An aspartate, set in a strand just after a glycine and a proline, marks one side of this binding site. The site belongs to a DUF3846 domain-containing protein from an unclassified Nocardioides, and the binder was a nanobody. All structures and binding effects described here came from computed models of the complex, with nothing measured.

Target sequence: MIAMPLGISFPLDEREPRVLMRFDSLQDYQRAVGGYVEAISVGLDGMAFLGHDEAKLMGTPMNRRATLFWWLHQPPARQVDCINGPAVLIGPDTEDGETRDVPKSTWMLLFSTGKTFGVELQVVDSPKWHRNEADFDDFFEAALWAIELCMHRR

Starting nanobody, numbered sequentially along the chain: QVQLVESGGGLVQAGGSLRLSCAASGRNFSLLTVAWFRQAPGKEREFVAAVNFEGGTSYADSVKGRFTISRDNAKNTVFLQMNSLKPEDTAVYYCAATKRLELRDDESDYSYWGQGTQVTVSS

Computed backbone of the complex, before any changes:
């Protein structure tokens, strides 16, 4: 039996944890997003979010965690667009054209407990990376800080 | 952004066959729903066939049993095999795509369109 790809559910309610899980069918995606499904590209890595295709029309609230992750990987979306409602992150296509698991590096980053996160920045015209002095216990707190620093310096 | 390029159109006698190709560019081809529409002179554009990310298909009644839509995700390509062609199949055939995962037969649901390829079926 072909293993179904691992994806990450991003519930809208931040009190609900993200869940690494396998999705077996379109119906599983529909259940996770609460309706018909639209794909939203994530950066150059080929990952995508799946969300409800009418989420904005329905007035569904912004999914902060999905939006922050998306903005880290998709600079043109920052402050221009957001992800609304429950969402699922899925991996890129393989060479055979099948959807891959969400990369292990992404899974490890998003689900590590007991770790701290730092922010490193590279300024235009400099080859050096600079780490800020603060450490963060929460990936999304670090992500917000990093995005604000990038937008502010631009 | 998705770009679509059709090929394979031409002139064929009634009863003959043609195979149309739609090559897509861009990431996440496997997540696209891709369809063929056609427009004959003086008529509204009409749905022909669609294939979704799981390989599910739908067809207009007028082409069921004669046309087959398929996809090759490794080649980022969708095909329309057209058999038993009739003069009424004469039209410009358009490839269209949407990031919506469910099968759709309404042209307003499709965001990306090719330039079209002419198919002419002579008596």
């Amino acid at each position: 039996m072909i293993a179904m790809p691992l994806g990450i559910s991003f519930p809208l309610d931040e009190r609900e944890p993200r869940v690494l899980m396998r999705f077996d069918s379109l119906q599983d995606y529909q259940r996770a997003v609460g309706g018909y499904v639209e794909a939203i590209s994530v950066g150059l890595d080929g990952m995508a979010f799946l969300g409800h295709d009418e989420a904005k029309l329905m007035g569904t609230p912004m999914n902060r965690r999905a939006t922050l992750f998306w903005w880290l990987h998709q600079p043109p979306a920052r402050q221009v667009d957001c992800i609304n409602g429950p969402a699922v992150l899925i991996g890129p296509d393989t060479e055979d054209g099948e959807t891959r698991d969400v990369p292990k590096s992404t899974w490890m980053l998003l689900f590590s407990t007991g770790k701290t996160f730092g922010v490193e920045l590279q300024v235009v015209d400099s080859p050096k990376w600079h780490r800020n002095e603060a450490d963060f216990d929460d990936f999304f707190e670090a992500a917000l800080w990093a995005i604000e620093l990038c937008m502010h310096r631009r | 952004q998705v770009q679509l390029v059709e090929s394979g159109g031409g002139l064929v006698q009634a009863g003959g066959s043609l195979r149309l190709s739609c090559a897509a560019s861009g990431r996440n081809f496997s997540l696209l729903t891709v369809a063929w529409f056609r427009q004959a002179p003086g008529k509204e554009r009409e749905f022909v066939a669609a294939v979704n990310f799981e390989g599910g298909t739908s067809y207009a009644d007028s082409v069921k049993g004669r046309f087959t839509i398929s996809r090759d995700n490794a080649k980022n390509t969708v095909f329309l095999q057209m058999n038993s062609l009739k003069p009424e199949d004469t039209a410009v055939y358009y490839c269209a795509a949407t990031k919506r995962l469910e099968l759709r037969d309404d042209e307003s649901d499709y965001s990306y369109w090719g330039q079209g390829t002419q198919v002419t079926v002579s008596s």

At the start, CDR1 met that aspartate, the target's D93, and CDR2 rested on a helix carrying the target's L26 and Y29. CDR3 ran along the target's strand from V37 to A39 and reached its D53. Each mutant was built on the best design so far, the baseline, and compared with it.

E54G, in CDR2, left predicted binding essentially unchanged. The glutamate had packed against the target's L26 and hydrogen-bonded to its backbone, whereas glycine made no lasting contact. Those interactions were apparently dispensable, or offset by shifts elsewhere. The baseline stayed as it was.

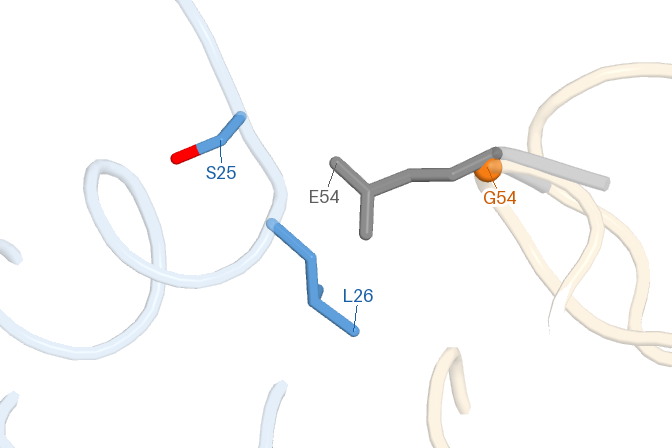
E54G beside the target's S25 and L26, with the old side chain in gray, the new one in orange and target residues in blue. These views use one predicted model apiece and draw its polar contacts as dashes; the discussion ignores those that don't recur across predictions.

R100K, in CDR3, ranked better and became the baseline. The arginine had formed a salt bridge with the target's D53, while the lysine only grazed V37, E38 and D53. Both suit an acidic neighborhood, and the contacts do not explain the gain.

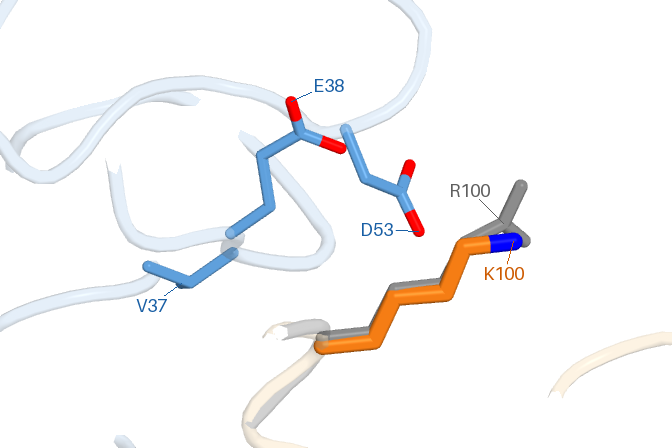
R100K near the target's V37, E38 and D53.

R104L, further along CDR3, greatly reduced predicted binding. This arginine also paired with the target's D53, and the uncharged leucine merely brushed the target's Y36. The binder's K100 took up a salt bridge to D53, but that evidently could not make up for the loss.

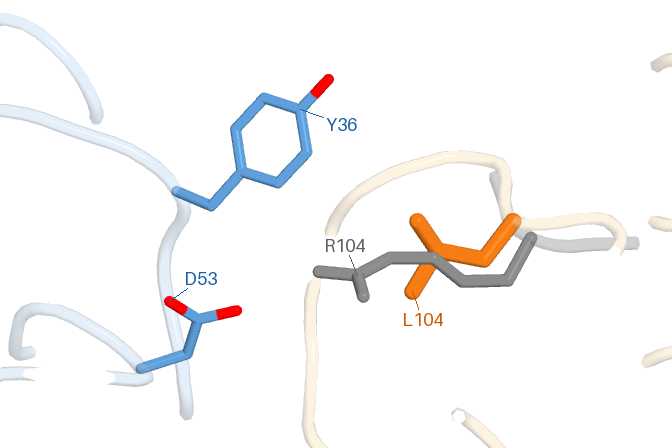
R104L with the target's Y36 and D53.

The CDR3 substitution K99R was predicted to be harmless, though no help, and was not kept. Lysine and arginine both packed on the target's A39 and made a backbone-to-backbone hydrogen bond with it. A main-chain bond can survive a conservative side-chain swap, which probably explains the tie.

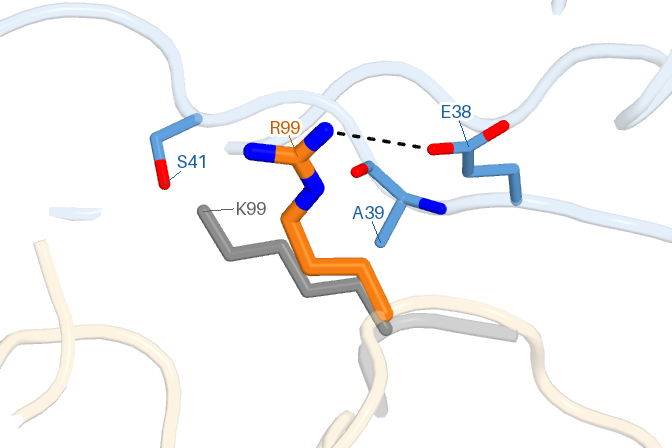
K99R alongside the target's E38, A39 and S41.

With S30P in CDR1, the design ranked far lower. Serine had hydrogen-bonded to the target's D93 through both its backbone and its hydroxyl. Proline has neither an amide hydrogen nor a hydroxyl to offer a carboxylate, and it could only rest against D93. Losing those bonds probably hurt, and the rigid ring may also have constrained the loop.

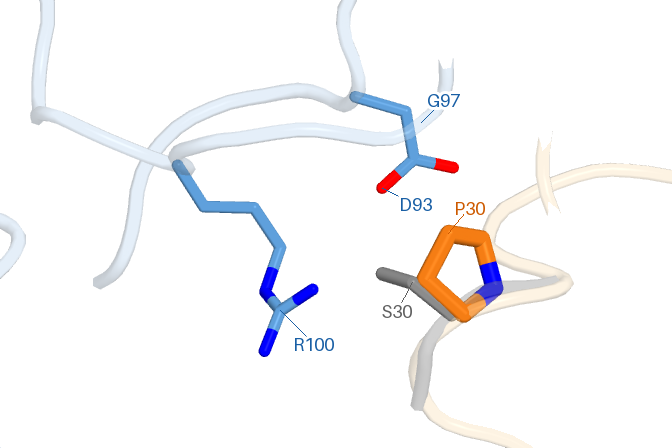
S30P with D93, G97 and R100 of the target.

F29R in CDR1 and L101F in CDR3, made together, ranked far worse. Before, the backbone of F29 had bonded to the target's D93, while L101 sat against the target's L26, V37 and L50 and paired with the V37 backbone. The mutant could not be placed reliably on the target. A bulky ring might crowd the leucine's niche, or arginine might unsettle CDR1, but the two effects cannot be separated.

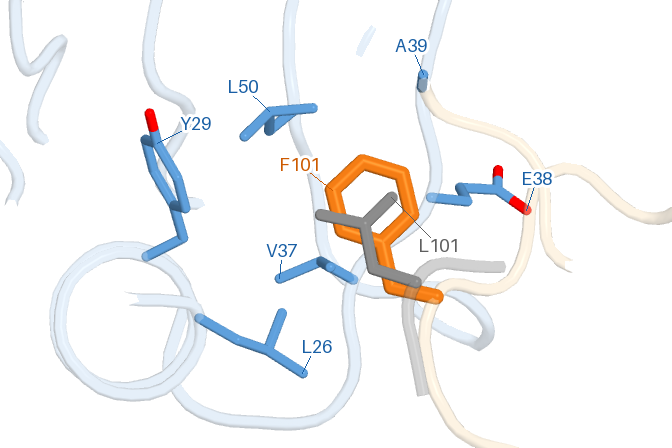
L101F among the target's L26, Y29, V37, E38, A39 and L50.

N52L, in CDR2, was predicted to be very harmful. The asparagine had only skimmed the target's L26, yet with leucine there was no trustworthy model of the complex. So slight a contact does not explain the drop. Perhaps a polar side chain here helps shape the loop.

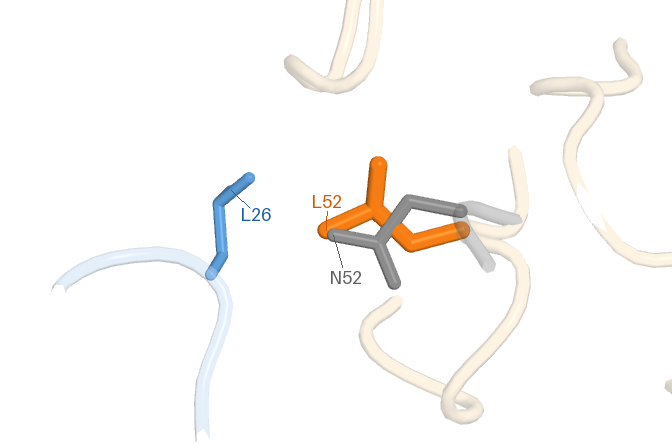
N52L, laid onto the earlier design's pose, near the target's L26.

Pairing L31M in CDR1 with F53Y in CDR2 reduced predicted binding. Leucine had packed on the target's A39 and I90, whereas methionine kept I90 and traded A39 for T99. Tyrosine retained the phenylalanine's contacts with the target's L26 and Y29 and added a hydrogen bond to the L26 backbone. The pair fared worse despite that bond, and either substitution could be responsible.

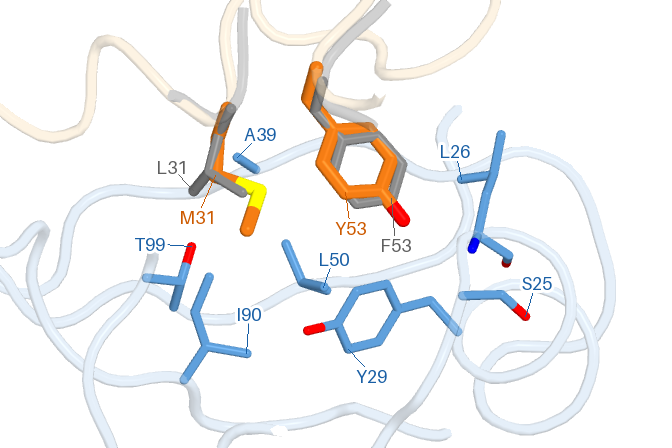
L31M and F53Y with the target's L26, Y29, A39, I90 and T99.

S30R improved predicted binding and was carried forward. Where serine had bonded only to the target's D93, arginine lay along P92, D93, G97, E98 and T99, and hydrogen-bonded to T99 and the backbone of G91. Its long stem and hydrogen-donating tip seem well suited to this acidic stretch, enough to outweigh the serine's lost bonds.

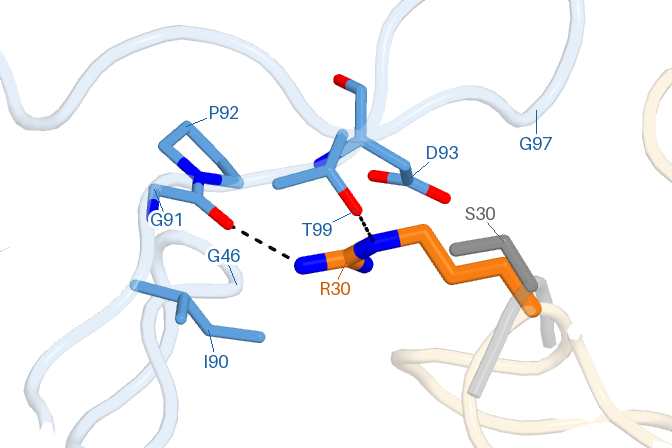
S30R against the target's G91, P92, D93, G97 and T99.

The R104T mutant ranked lower. Threonine, short and neutral, gave up the salt bridge to the target's D53 and found no stable partner. The binder's E102 also lost its bond to the target's V37 backbone. With both a hydrophobic and a polar replacement falling short, arginine's charge and reach looked important here.

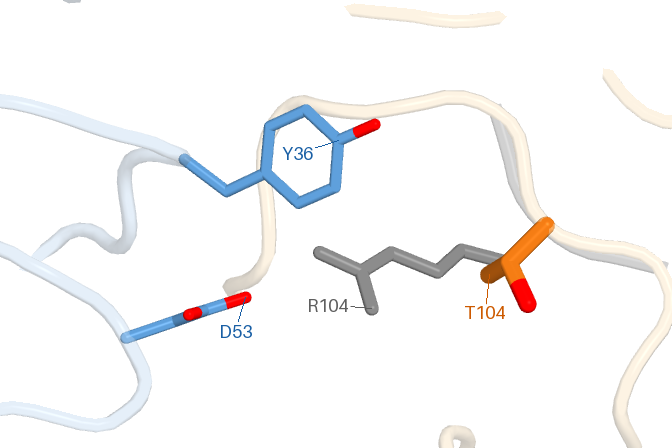
R104T near the target's Y36 and D53.

Predicted binding was sharply reduced by R30M. Methionine still touched the target's D93, E98 and T99, but lost the arginine's hydrogen bonds to G91 and T99 and its packing on P92 and G97. Length alone was evidently not enough. Serine and arginine can both donate hydrogen bonds from their side chains, while proline and methionine cannot, which may be what separates them.

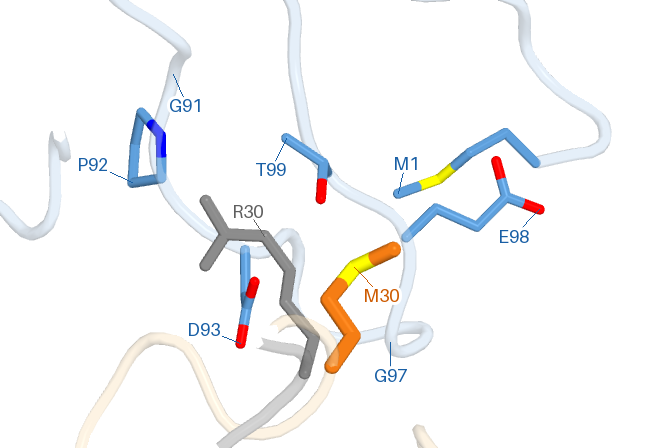
R30M with the target's G91, P92, D93, G97, E98 and T99.

The combination of N52V and K99Y ranked much worse. Valine lost the asparagine's faint contact with the target's L26. Tyrosine kept the lysine's backbone bond to the target's A39 and packed against that residue, but removed a positive charge facing an acidic surface. Elsewhere, the binder's E102 lost its bond to the target's Q30. The earlier leucine result casts suspicion on position 52, though neither substitution was tested alone.

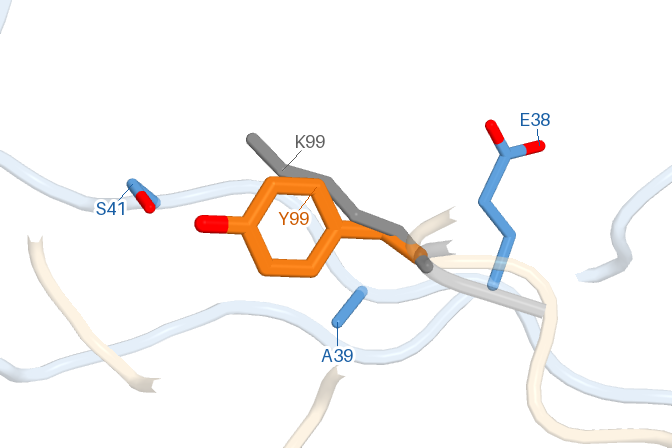
K99Y beside the target's E38, A39 and S41.

N52Q together with E54G ranked higher, and both entered the baseline. Glutamine, like asparagine, only grazed the target's L26, and glycine gave up the glutamate's contacts with S25 and L26. New hydrogen bonds appeared elsewhere, from the binder's N28 backbone to the target's D93 and from its K99 to the target's S41, so the gain may have been indirect. E54G had been neutral in an earlier background, but without testing N52Q alone the credit stays with the pair.

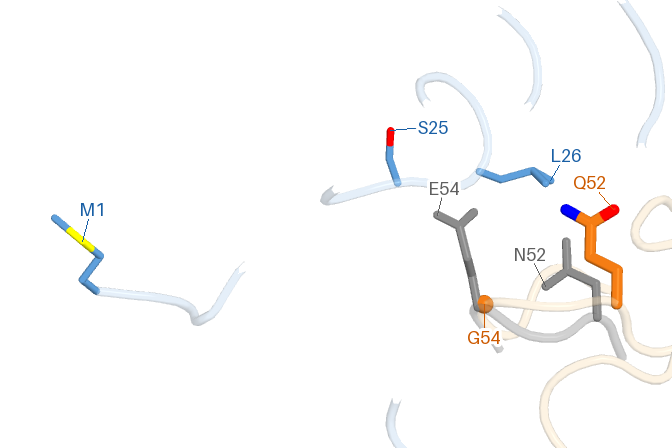
N52Q and E54G near the target's S25 and L26.

E102K, a charge reversal in CDR3, was predicted to be strongly harmful. The glutamate sat close to the like charge of the target's D53, but it also hydrogen-bonded to the target's Q30 and V37 backbone. Lysine kept only the packing on Y36. It cannot accept hydrogen bonds as a carboxylate does, and those bonds probably mattered more than the nearby repulsion.

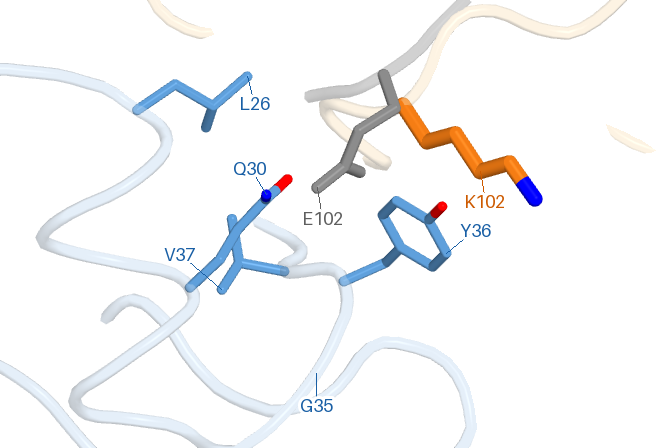
E102K with the target's Q30, Y36 and V37.

L101Q also ranked far worse. Leucine had packed on the target's L26, V37 and E38. Glutamine kept the main-chain pairing with V37, packed on L26, Y36 and V37, and added hydrogen bonds to Q30 and the V37 backbone. However, the binder's E102 lost its bonds to those same partners, and its F53 slipped off the target's Y29. The amide seems to have competed with its neighbor while putting a polar group in a greasy spot.

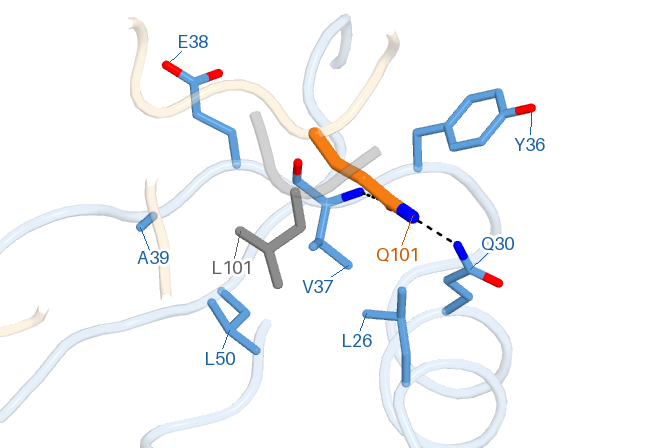
L101Q among the target's L26, Q30, Y36, V37 and E38.

The best design overall carried S30R, N52Q, E54G and R100K. It ranked far better than the starting nanobody, and its interface was predicted with confidence.

Final sequence: QVQLVESGGGLVQAGGSLRLSCAASGRNFRLLTVAWFRQAPGKEREFVAAVQFGGGTSYADSVKGRFTISRDNAKNTVFLQMNSLKPEDTAVYYCAATKKLELRDDESDYSYWGQGTQVTVSS

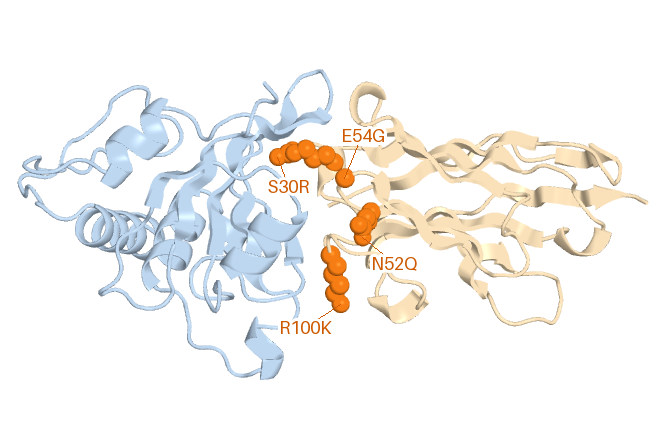
The final complex, with the target in pale blue, the binder in pale orange and the side chains that differ from the start as orange spheres.

For this target, the predictions favor a CDR1 rich in hydrogen-bond donors. Arginine suits position 30, where it reaches the target's G91 and T99, while the binder's R27 and N28 engage the target's D93. In the middle of the interface they favor keeping the hydrophobic set: L31 on the target's A39 and I90, F53 on its L26 and Y29, and L101 on its L26 and V37. Of these, only L101 was changed on its own.

In CDR3, the favored arrangement pairs the backbone at 99 and 101 with the target's A39 and V37. Lysine or arginine serves at 99, and lysine is preferred at 100. Glutamate at 102 bonds to the target's Q30 and V37, and arginine at 104 bridges to its D53. In CDR2, the models favor a polar amide at 52 and allow glycine at 54.

The predictions argue against proline or methionine at 30, leucine and possibly other hydrophobic residues at 52, glutamine at 101, and neutral residues at 104. They also warn against adding positive charge simply because the target is acidic, since position 102 did far better with a negative side chain that could accept hydrogen bonds.